Q: What surface does this minibinder cover on its target, a carboxymuconolactone decarboxylase family protein from a Gammaproteobacteria bacterium?

Target: MSWIDATQAPTALEAALAHRPELLARYRAFYGSFWADGLVPRRVLELCRLRVAAIHDCESEWLLRDAEVNLDADEQERLRAGEVEGFTGPERAALALAEQIPYGHHQVTDAQVEVATAAFGEPACVSLLTALAFFDVTCRLRLGLDLPAEPGVLDAPPLSNGALA

Starting binder: MTLEERMDRFKSDPAFQPFVERFEREYAVLLALEAALAAEIAGGSGGDSPEAQEKRRARLARQIAGQRRFLENMLDLQERQQ

Predicted starting complex, target first:
Amino acid sequence: MSWIDATQAPTALEAALAHRPELLARYRAFYGSFWADGLVPRRVLELCRLRVAAIHDCESEWLLRDAEVNLDADEQERLRAGEVEGFTGPERAALALAEQIPYGHHQVTDAQVEVATAAFGEPACVSLLTALAFFDVTCRLRLGLDLPAEPGVLDAPPLSNGALA
Amino acid sequence: MTLEERMDRFKSDPAFQPFVERFEREYAVLLALEAALAAEIAGGSGGDSPEAQEKRRARLARQIAGQRRFLENMLDLQERQQ
Repeated sequence: MSWIDATQAPTALEAALAHRPELLARYRAFYGSFWADGLVPRRVLELCRLRVAAIHDCESEWLLRDAEVNLDADEQERLRAGEVEGFTGPERAALALAEQIPYGHHQVTDAQVEVATAAFGEPACVSLLTALAFFDVTCRLRLGLDLPAEPGVLDAPPLSNGALA
Repeated sequence: MTLEERMDRFKSDPAFQPFVERFEREYAVLLALEAALAAEIAGGSGGDSPEAQEKRRARLARQIAGQRRFLENMLDLQERQQ
């Protein structure tokens, strides 16, 4: 993949997907769009990704970090434990959706979607829900394939349009 | 309180039936994983290396811990909505 940082090894998930090179390319384009488009603040995506990883107890996803988002140890501990009260209103709105998605679509309420839409706008809310479903998929794949849990940099491209993270 | 004890208060109330059904499906997965680990320890594999046995046992242990946390969080979320 020509846009992959040459100083980083692929993540274990990408290494597994490389057995299907065309699938890997589509995965990178689709997954990367959530991070690069700037519709959902990058910090919001990272908080939700880690919360979904914590819910699944998916260490191989949990140990990865986005290169641009800085979380202190207290924030990480709270995400692991589900103690979301200390995050901002918009962040809690996204986390509420993130906490329901792994347990099924019927657990996501109209009220939760409405709160997130008010916080982010409709296009960003669509992108957020799609990203959350995909974070659930990546956790399930990592667990199903028993991928190794090693600290590393998340394979997420930088913002493409200069939007604030 | 154990997962089982925390669930007891929901099982007798018809208002929580959909939640109880979801929980019981995931709890059955936990029981199956625990049974698989017990069988692995008790039976072992006569043809497998000690390293292969250890890897299987370690993976099952991780799966059990993960499923238990998944169930604990499911209860936490339900209880917050009360």

A: It covers a largely helical patch around target Ile55, His56, Pro102 and Tyr103, bordered by acidic Asp57, Glu99 and Asp146. The binder's third helix supplies most contacts, and its second reaches target Gln107. Every structure and outcome here is computed, not measured.

Q: In the first trial, do the binder substitutions p.Pro18Gly, p.Arg22Lys and p.Leu77Ile improve predicted binding, or are they a liability?

A: They improve it, and all carry forward as the current lead. Lys22 gives up arginine's hydrogen bond to target Gln107, Ile77 keeps target Glu99 but leaves Tyr103, and position 18 has no steady contact. These contacts don't explain the gain.

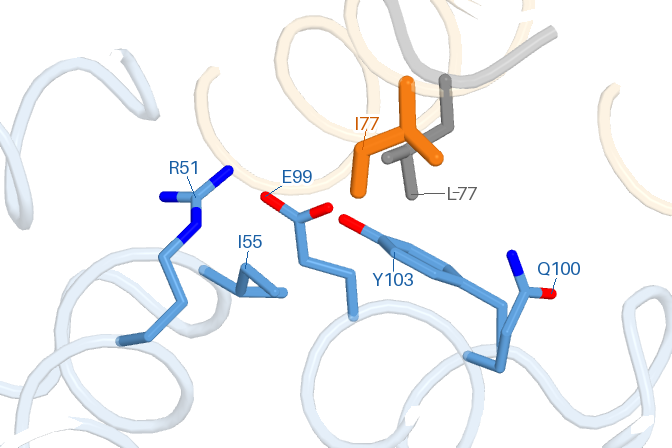
p.Leu77Ile near target Glu99 and Tyr103, with the old side chain gray, the new orange and target residues blue. Here and below, any dashes link polar atoms that lie close in one sampled model; the text follows the consensus of the predictions, so the two can differ.

Q: Is the variant with p.Met1Glu, p.Asp13Asn, p.Gly18Ser and p.Arg69Lys a stronger predicted binder?

A: No, it is about level, so the current lead stays. Lys69 lies against target Asp57 as arginine does, keeping a positive charge beside the acid. The others make no lasting contact.

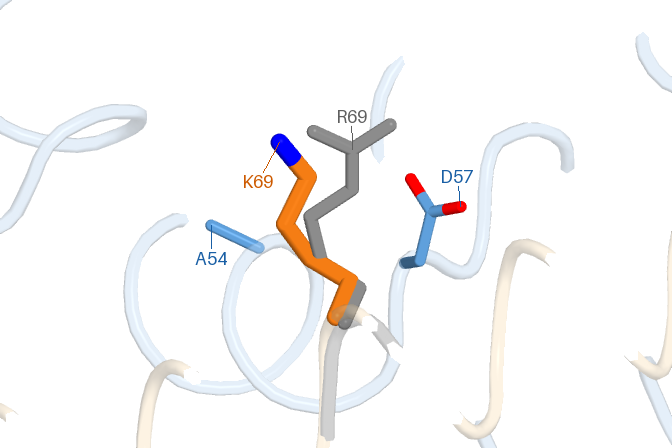
p.Arg69Lys beside target Ala54 and Asp57.

Q: Does p.Lys22His compromise predicted binding relative to the current lead?

A: Yes, it does. Lysine only grazes target Tyr103 and Gly104, whereas histidine hydrogen-bonds to Tyr103's backbone and presses against His105 and His106. However, binder Phe70, Asn73 and Arg80 lose contacts with target Pro102, Arg51 and Gly82, respectively. Accommodating the ring may shift the third helix.

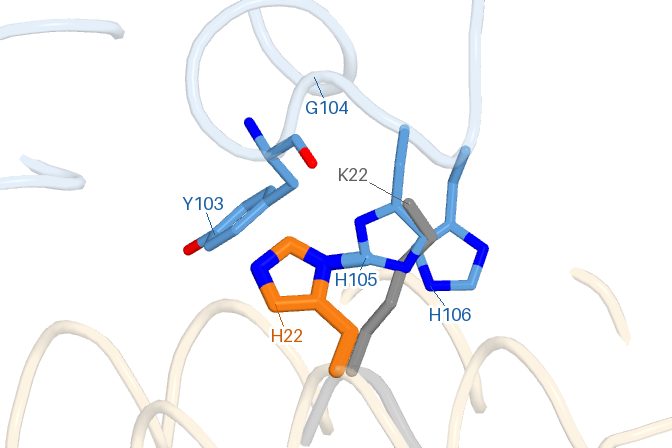
p.Lys22His beside target Tyr103, His105 and His106.

Q: Would dropping the variant with p.Gly66Met, p.Arg69Gln and p.Gln78Ala mean missing a better binder?

A: No, predicted binding falls sharply, and the variant cannot be placed reliably. Binder Gly66 sits close to target His56 and Asp57, where methionine may not fit, and Gln69 removes a positive charge beside Asp57. Neither effect is isolated.

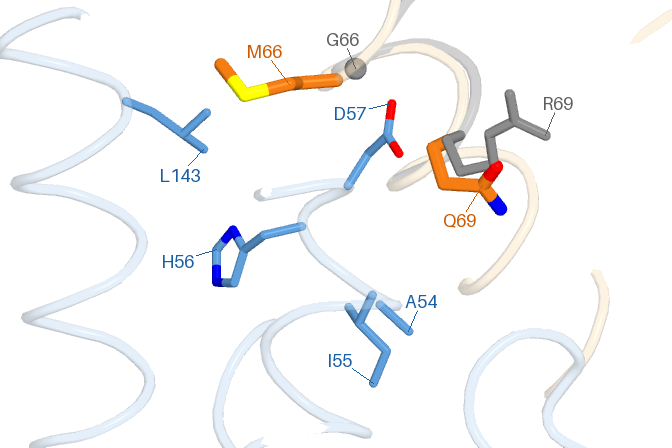
p.Gly66Met and p.Arg69Gln overlaid on the earlier pose, near target His56 and Asp57.

Q: Would you classify p.Lys22Gln as affinity-enhancing, affinity-reducing or neutral?

A: Affinity-enhancing, by prediction, and it becomes the current lead. Replacing lysine's glancing contact, glutamine hydrogen-bonds to target Gln107 and Tyr103's backbone. Binder Asn73 loses its bond to target Arg51, but the flexible, neutral amide seems to fit without the wider disruption histidine brings.

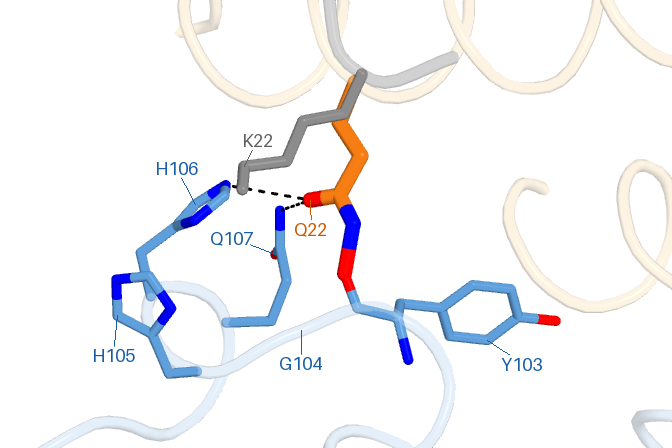
p.Lys22Gln beside target Tyr103 and Gln107.

Q: If built, would a variant with p.Gln22Asn, p.Arg25His, p.Arg62Ser and p.Phe70Leu beat the current lead?

A: Probably not; it is predicted to fall far short, with no dependable pose. Serine cannot keep binder Arg62's salt bridge to target Asp146, and leucine may underfill Phe70's place among target Ile55, His56, Pro102 and Tyr103. Asn22 also has less reach than glutamine.

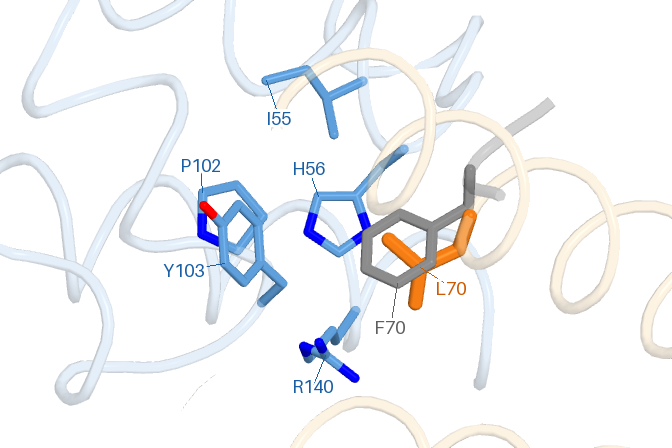
p.Phe70Leu among target Ile55, His56, Pro102 and Tyr103.

Q: Do p.Phe19Ile, p.Arg62Ser, p.Asn73His and p.Arg80Pro help predicted binding, or are they a liability?

A: They are a severe liability, leaving the complex uncertain. Both arginines' salt bridges, to target Asp146 and Glu99, are forfeited. Histidine replaces an asparagine bonded to target Ile55's backbone, and proline may disturb the helix. The blame can't be apportioned.

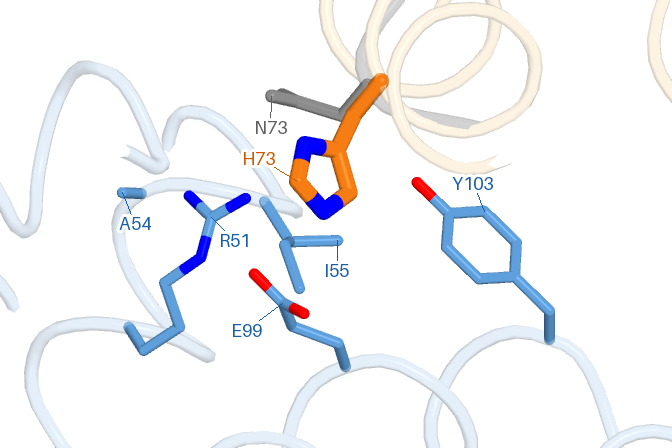
p.Asn73His overlaid on the earlier pose, near target Ala54 and Ile55.

Q: Do p.Glu21Arg, p.Arg25Gln, p.Ile64Val and p.Ile77Thr make a stronger binder?

A: No, a much weaker one in the predictions. Only position 77 touches the target, where threonine hydrogen-bonds to Glu99 and meets Tyr103. Meanwhile, binder Phe70 and Arg80 lose hydrogen bonds to target Tyr103 and Gly82. Position 77 may prefer a hydrophobic side chain, though the other substitutions could contribute.

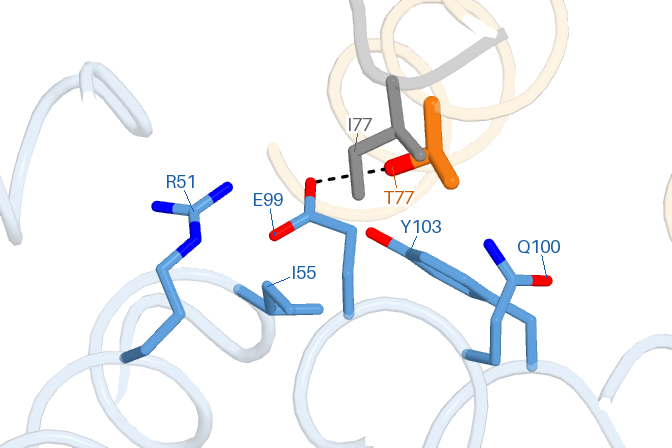
p.Ile77Thr near target Glu99 and Tyr103.

Q: Do p.Gln22Val, p.Arg69Trp, p.Ile77Thr and p.Arg80Lys compromise predicted binding?

A: Yes, greatly, and no trustworthy pose emerges. Tryptophan puts uncharged bulk beside target Asp57, Thr77 recurs, and Lys80 may not reproduce arginine's links to target Glu99 and Gly82. Val22 lacks glutamine's hydrogen-bonding amide. Their separate effects are unknown.

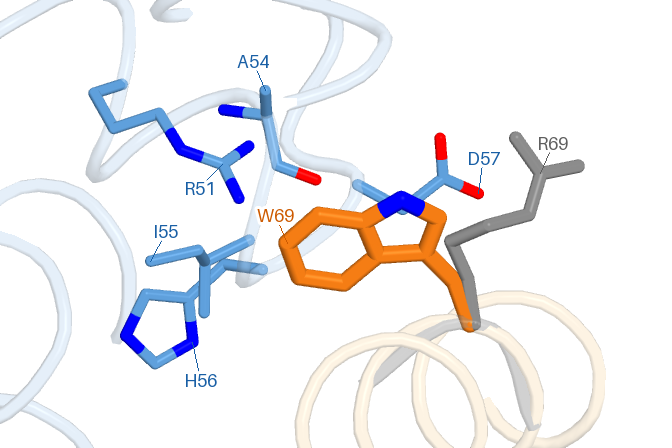
p.Arg69Trp overlaid on the earlier pose, near target Asp57.

Q: Would setting aside p.Arg59Ile with p.Ile77Val and p.Arg80Gln cost us a better binder?

A: No, expected binding drops steeply, and the placement is unreliable. Isoleucine cannot make binder Arg59's hydrogen bond to target Gly144's backbone or complement nearby Asp146. Beside target Glu99, Val77 is smaller and Gln80 is uncharged.

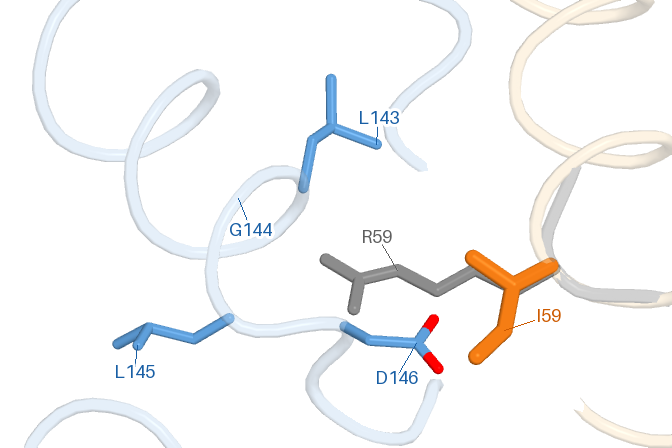
p.Arg59Ile overlaid on the earlier pose, near target Gly144 and Asp146.

Q: How would you classify the effect of p.Arg25Gly, p.Arg62Lys, p.Phe70Tyr and p.Met74Val on affinity?

A: Strongly affinity-reducing, as modelled. Lys62 keeps the bridge to target Asp146, but Tyr70 loses target Pro102 and Tyr103, and Val74 loses methionine's backbone hydrogen bond to Tyr103. A looser grip around that tyrosine is a plausible cause, although Gly25 could also weaken the second helix.

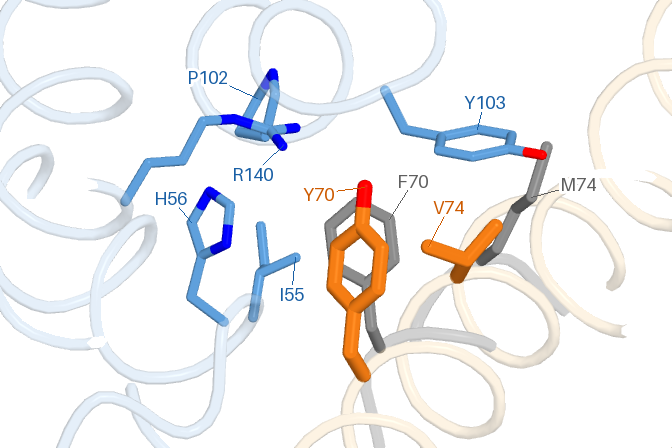
p.Phe70Tyr and p.Met74Val near target Ile55, Pro102 and Tyr103.

Q: If built, would p.Gln17Ala beat the current lead?

A: Probably not; they are predicted to be even, so it isn't kept. Neither side chain engages the target. Binder Gln22 lets go of target Gln107, suggesting that contact is dispensable.

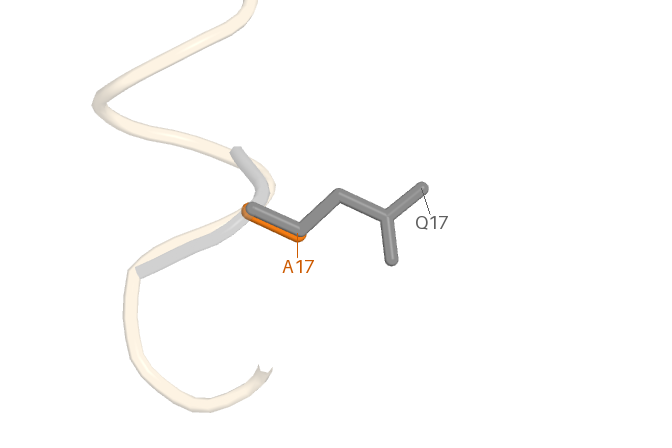
p.Gln17Ala, with no target residue close enough to draw.

Q: Does p.Arg80Gln alone improve predicted binding, or is it a liability?

A: It is a major liability. Glutamine loses the salt bridge to target Glu99 and the hydrogen bond to Gly82's backbone, merely brushing Gly82. Those interactions apparently outweigh any repulsion between arginine and target Arg51. Losing Arg80 may therefore contribute to the earlier declines involving this position.

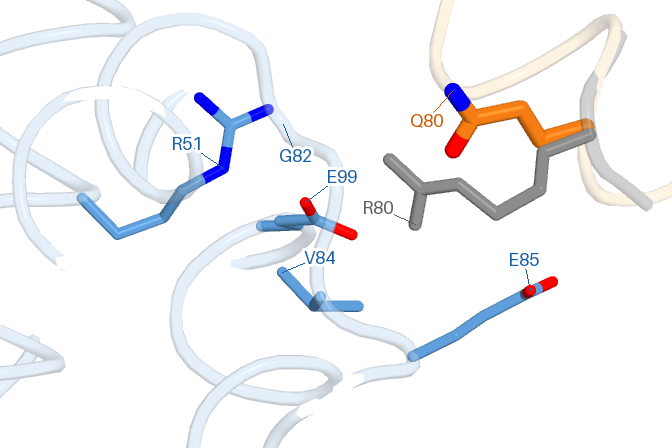
p.Arg80Gln near target Arg51, Gly82 and Glu99.

Q: Is p.Lys55Arg a stronger binder?

A: No, it is expected to bind about as well, and the current lead stands. This binder position keeps its charge and has no steady target contact either way.

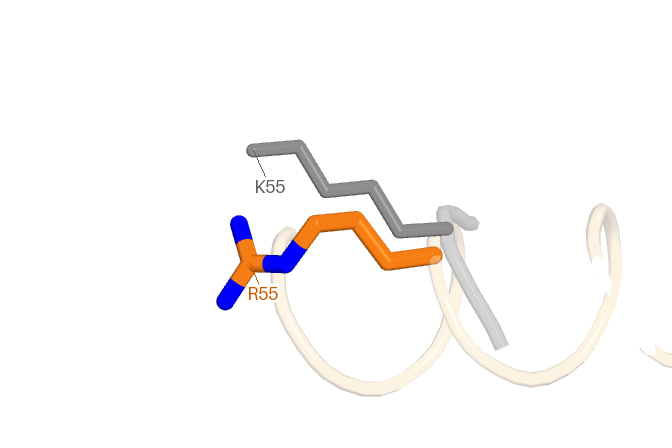
p.Lys55Arg, with no target residue within drawing range.

Q: Do p.Lys11Arg, p.Phe19Tyr, p.Gln22Val and p.Ala52Arg compromise predicted binding?

A: No, they improve it, and all enter the current lead. Val22 trades glutamine's hydrogen bonds for nonpolar contact with target Tyr103. Binder Asn73 gains a bond to target Ala54's backbone, and Ile77 reaches target Ile55. Tyr19 skims target Gln107 as phenylalanine does, and the new arginines make no steady contact. No single substitution earns the credit, but position 22 evidently needn't be polar.

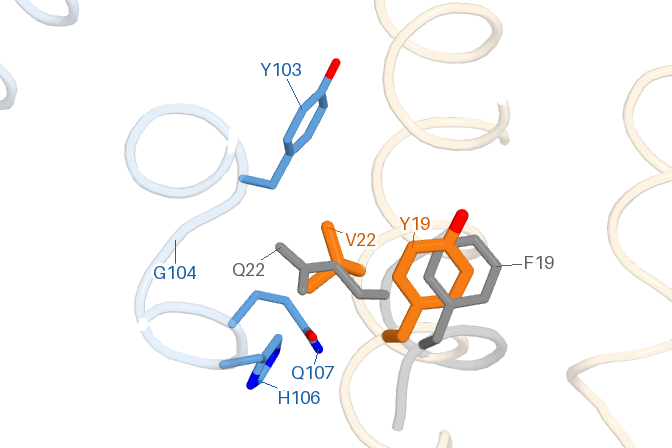
p.Gln22Val and p.Phe19Tyr near target Tyr103 and Gln107.

Q: Would skipping p.Arg62Gln with p.Ala65Val, p.Phe70Tyr and p.Arg80Ser mean overlooking a better binder?

A: No, computed binding is far poorer, with no credible pose. The salt bridges to target Asp146 and Glu99 are both sacrificed. Tyr70 again adds a hydroxyl at the central patch, and Val65 adds bulk near target Asp57.

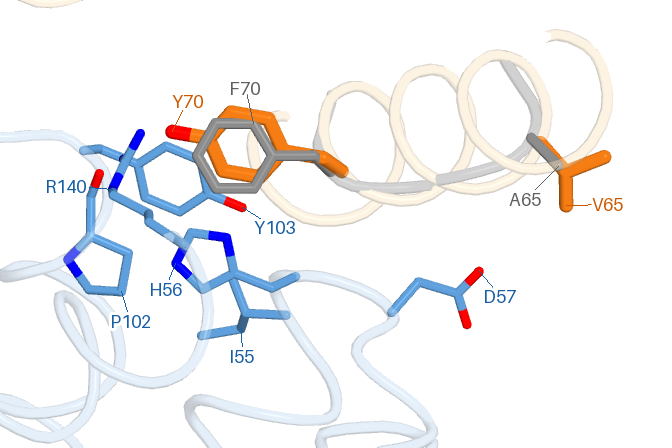
p.Phe70Tyr and p.Ala65Val overlaid on the earlier pose, near target Asp57 and Tyr103.

Q: Are p.Arg59Phe, p.Asn73Ile, p.Ile77Ala and p.Arg80Ala together affinity-enhancing, affinity-reducing or neutral?

A: Heavily affinity-reducing in the predictions, with the binding mode unresolved. Nonpolar side chains replace the partners of the target's Gly144, Ala54 and Ile55 backbones and its Glu99 charge. Ala77 also offers less surface to target Ile55.

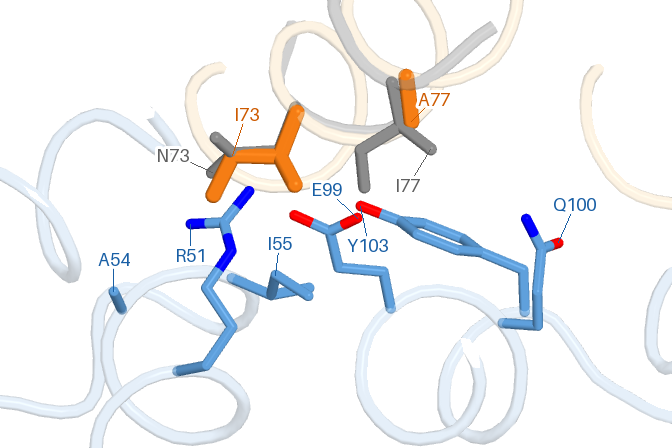
p.Asn73Ile and p.Ile77Ala overlaid on the earlier pose, near target Ile55 and Glu99.

Q: Which design comes out best overall?

A: The current lead, carrying p.Lys11Arg, p.Pro18Gly, p.Phe19Tyr, p.Arg22Val, p.Ala52Arg and p.Leu77Ile. It is predicted to bind far better than the start, with a confident interface that includes a hydrogen bond from binder Gly18's backbone to target His106.

Its sequence is: MTLEERMDRFRSDPAFQGYVEVFEREYAVLLALEAALAAEIAGGSGGDSPERQEKRRARLARQIAGQRRFLENMLDIQERQQ

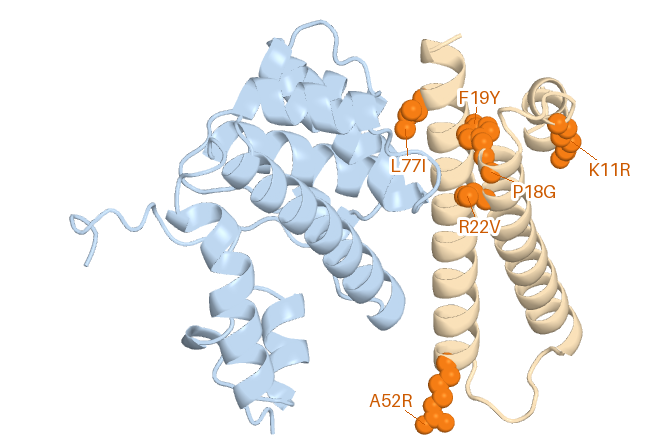
The final complex, with the target pale blue, the binder pale orange and side chains differing from the start as orange spheres.

Q: What does this target want from a binder?

A: The predictions favor a hydrophobic center, with binder Phe70, Met74 and Ile77 covering the target's Ile55 and Tyr103 region, and Asn73 hydrogen-bonding to the adjacent target backbone. Around it they favor positive side chains: binder Arg59 and Arg62 near target Asp146, arginine or lysine at 69 beside target Asp57, and, with the clearest evidence, Arg80 against target Glu99. At binder position 22, glutamine or valine suits the edge of target Tyr103.

They argue against histidine at 22 and against neutralizing Arg80. More tentatively, since these substitutions only appear in groups, they disfavor removing the other interface charges, enlarging Gly66, replacing Phe70, and shrinking Ile77 or making it polar.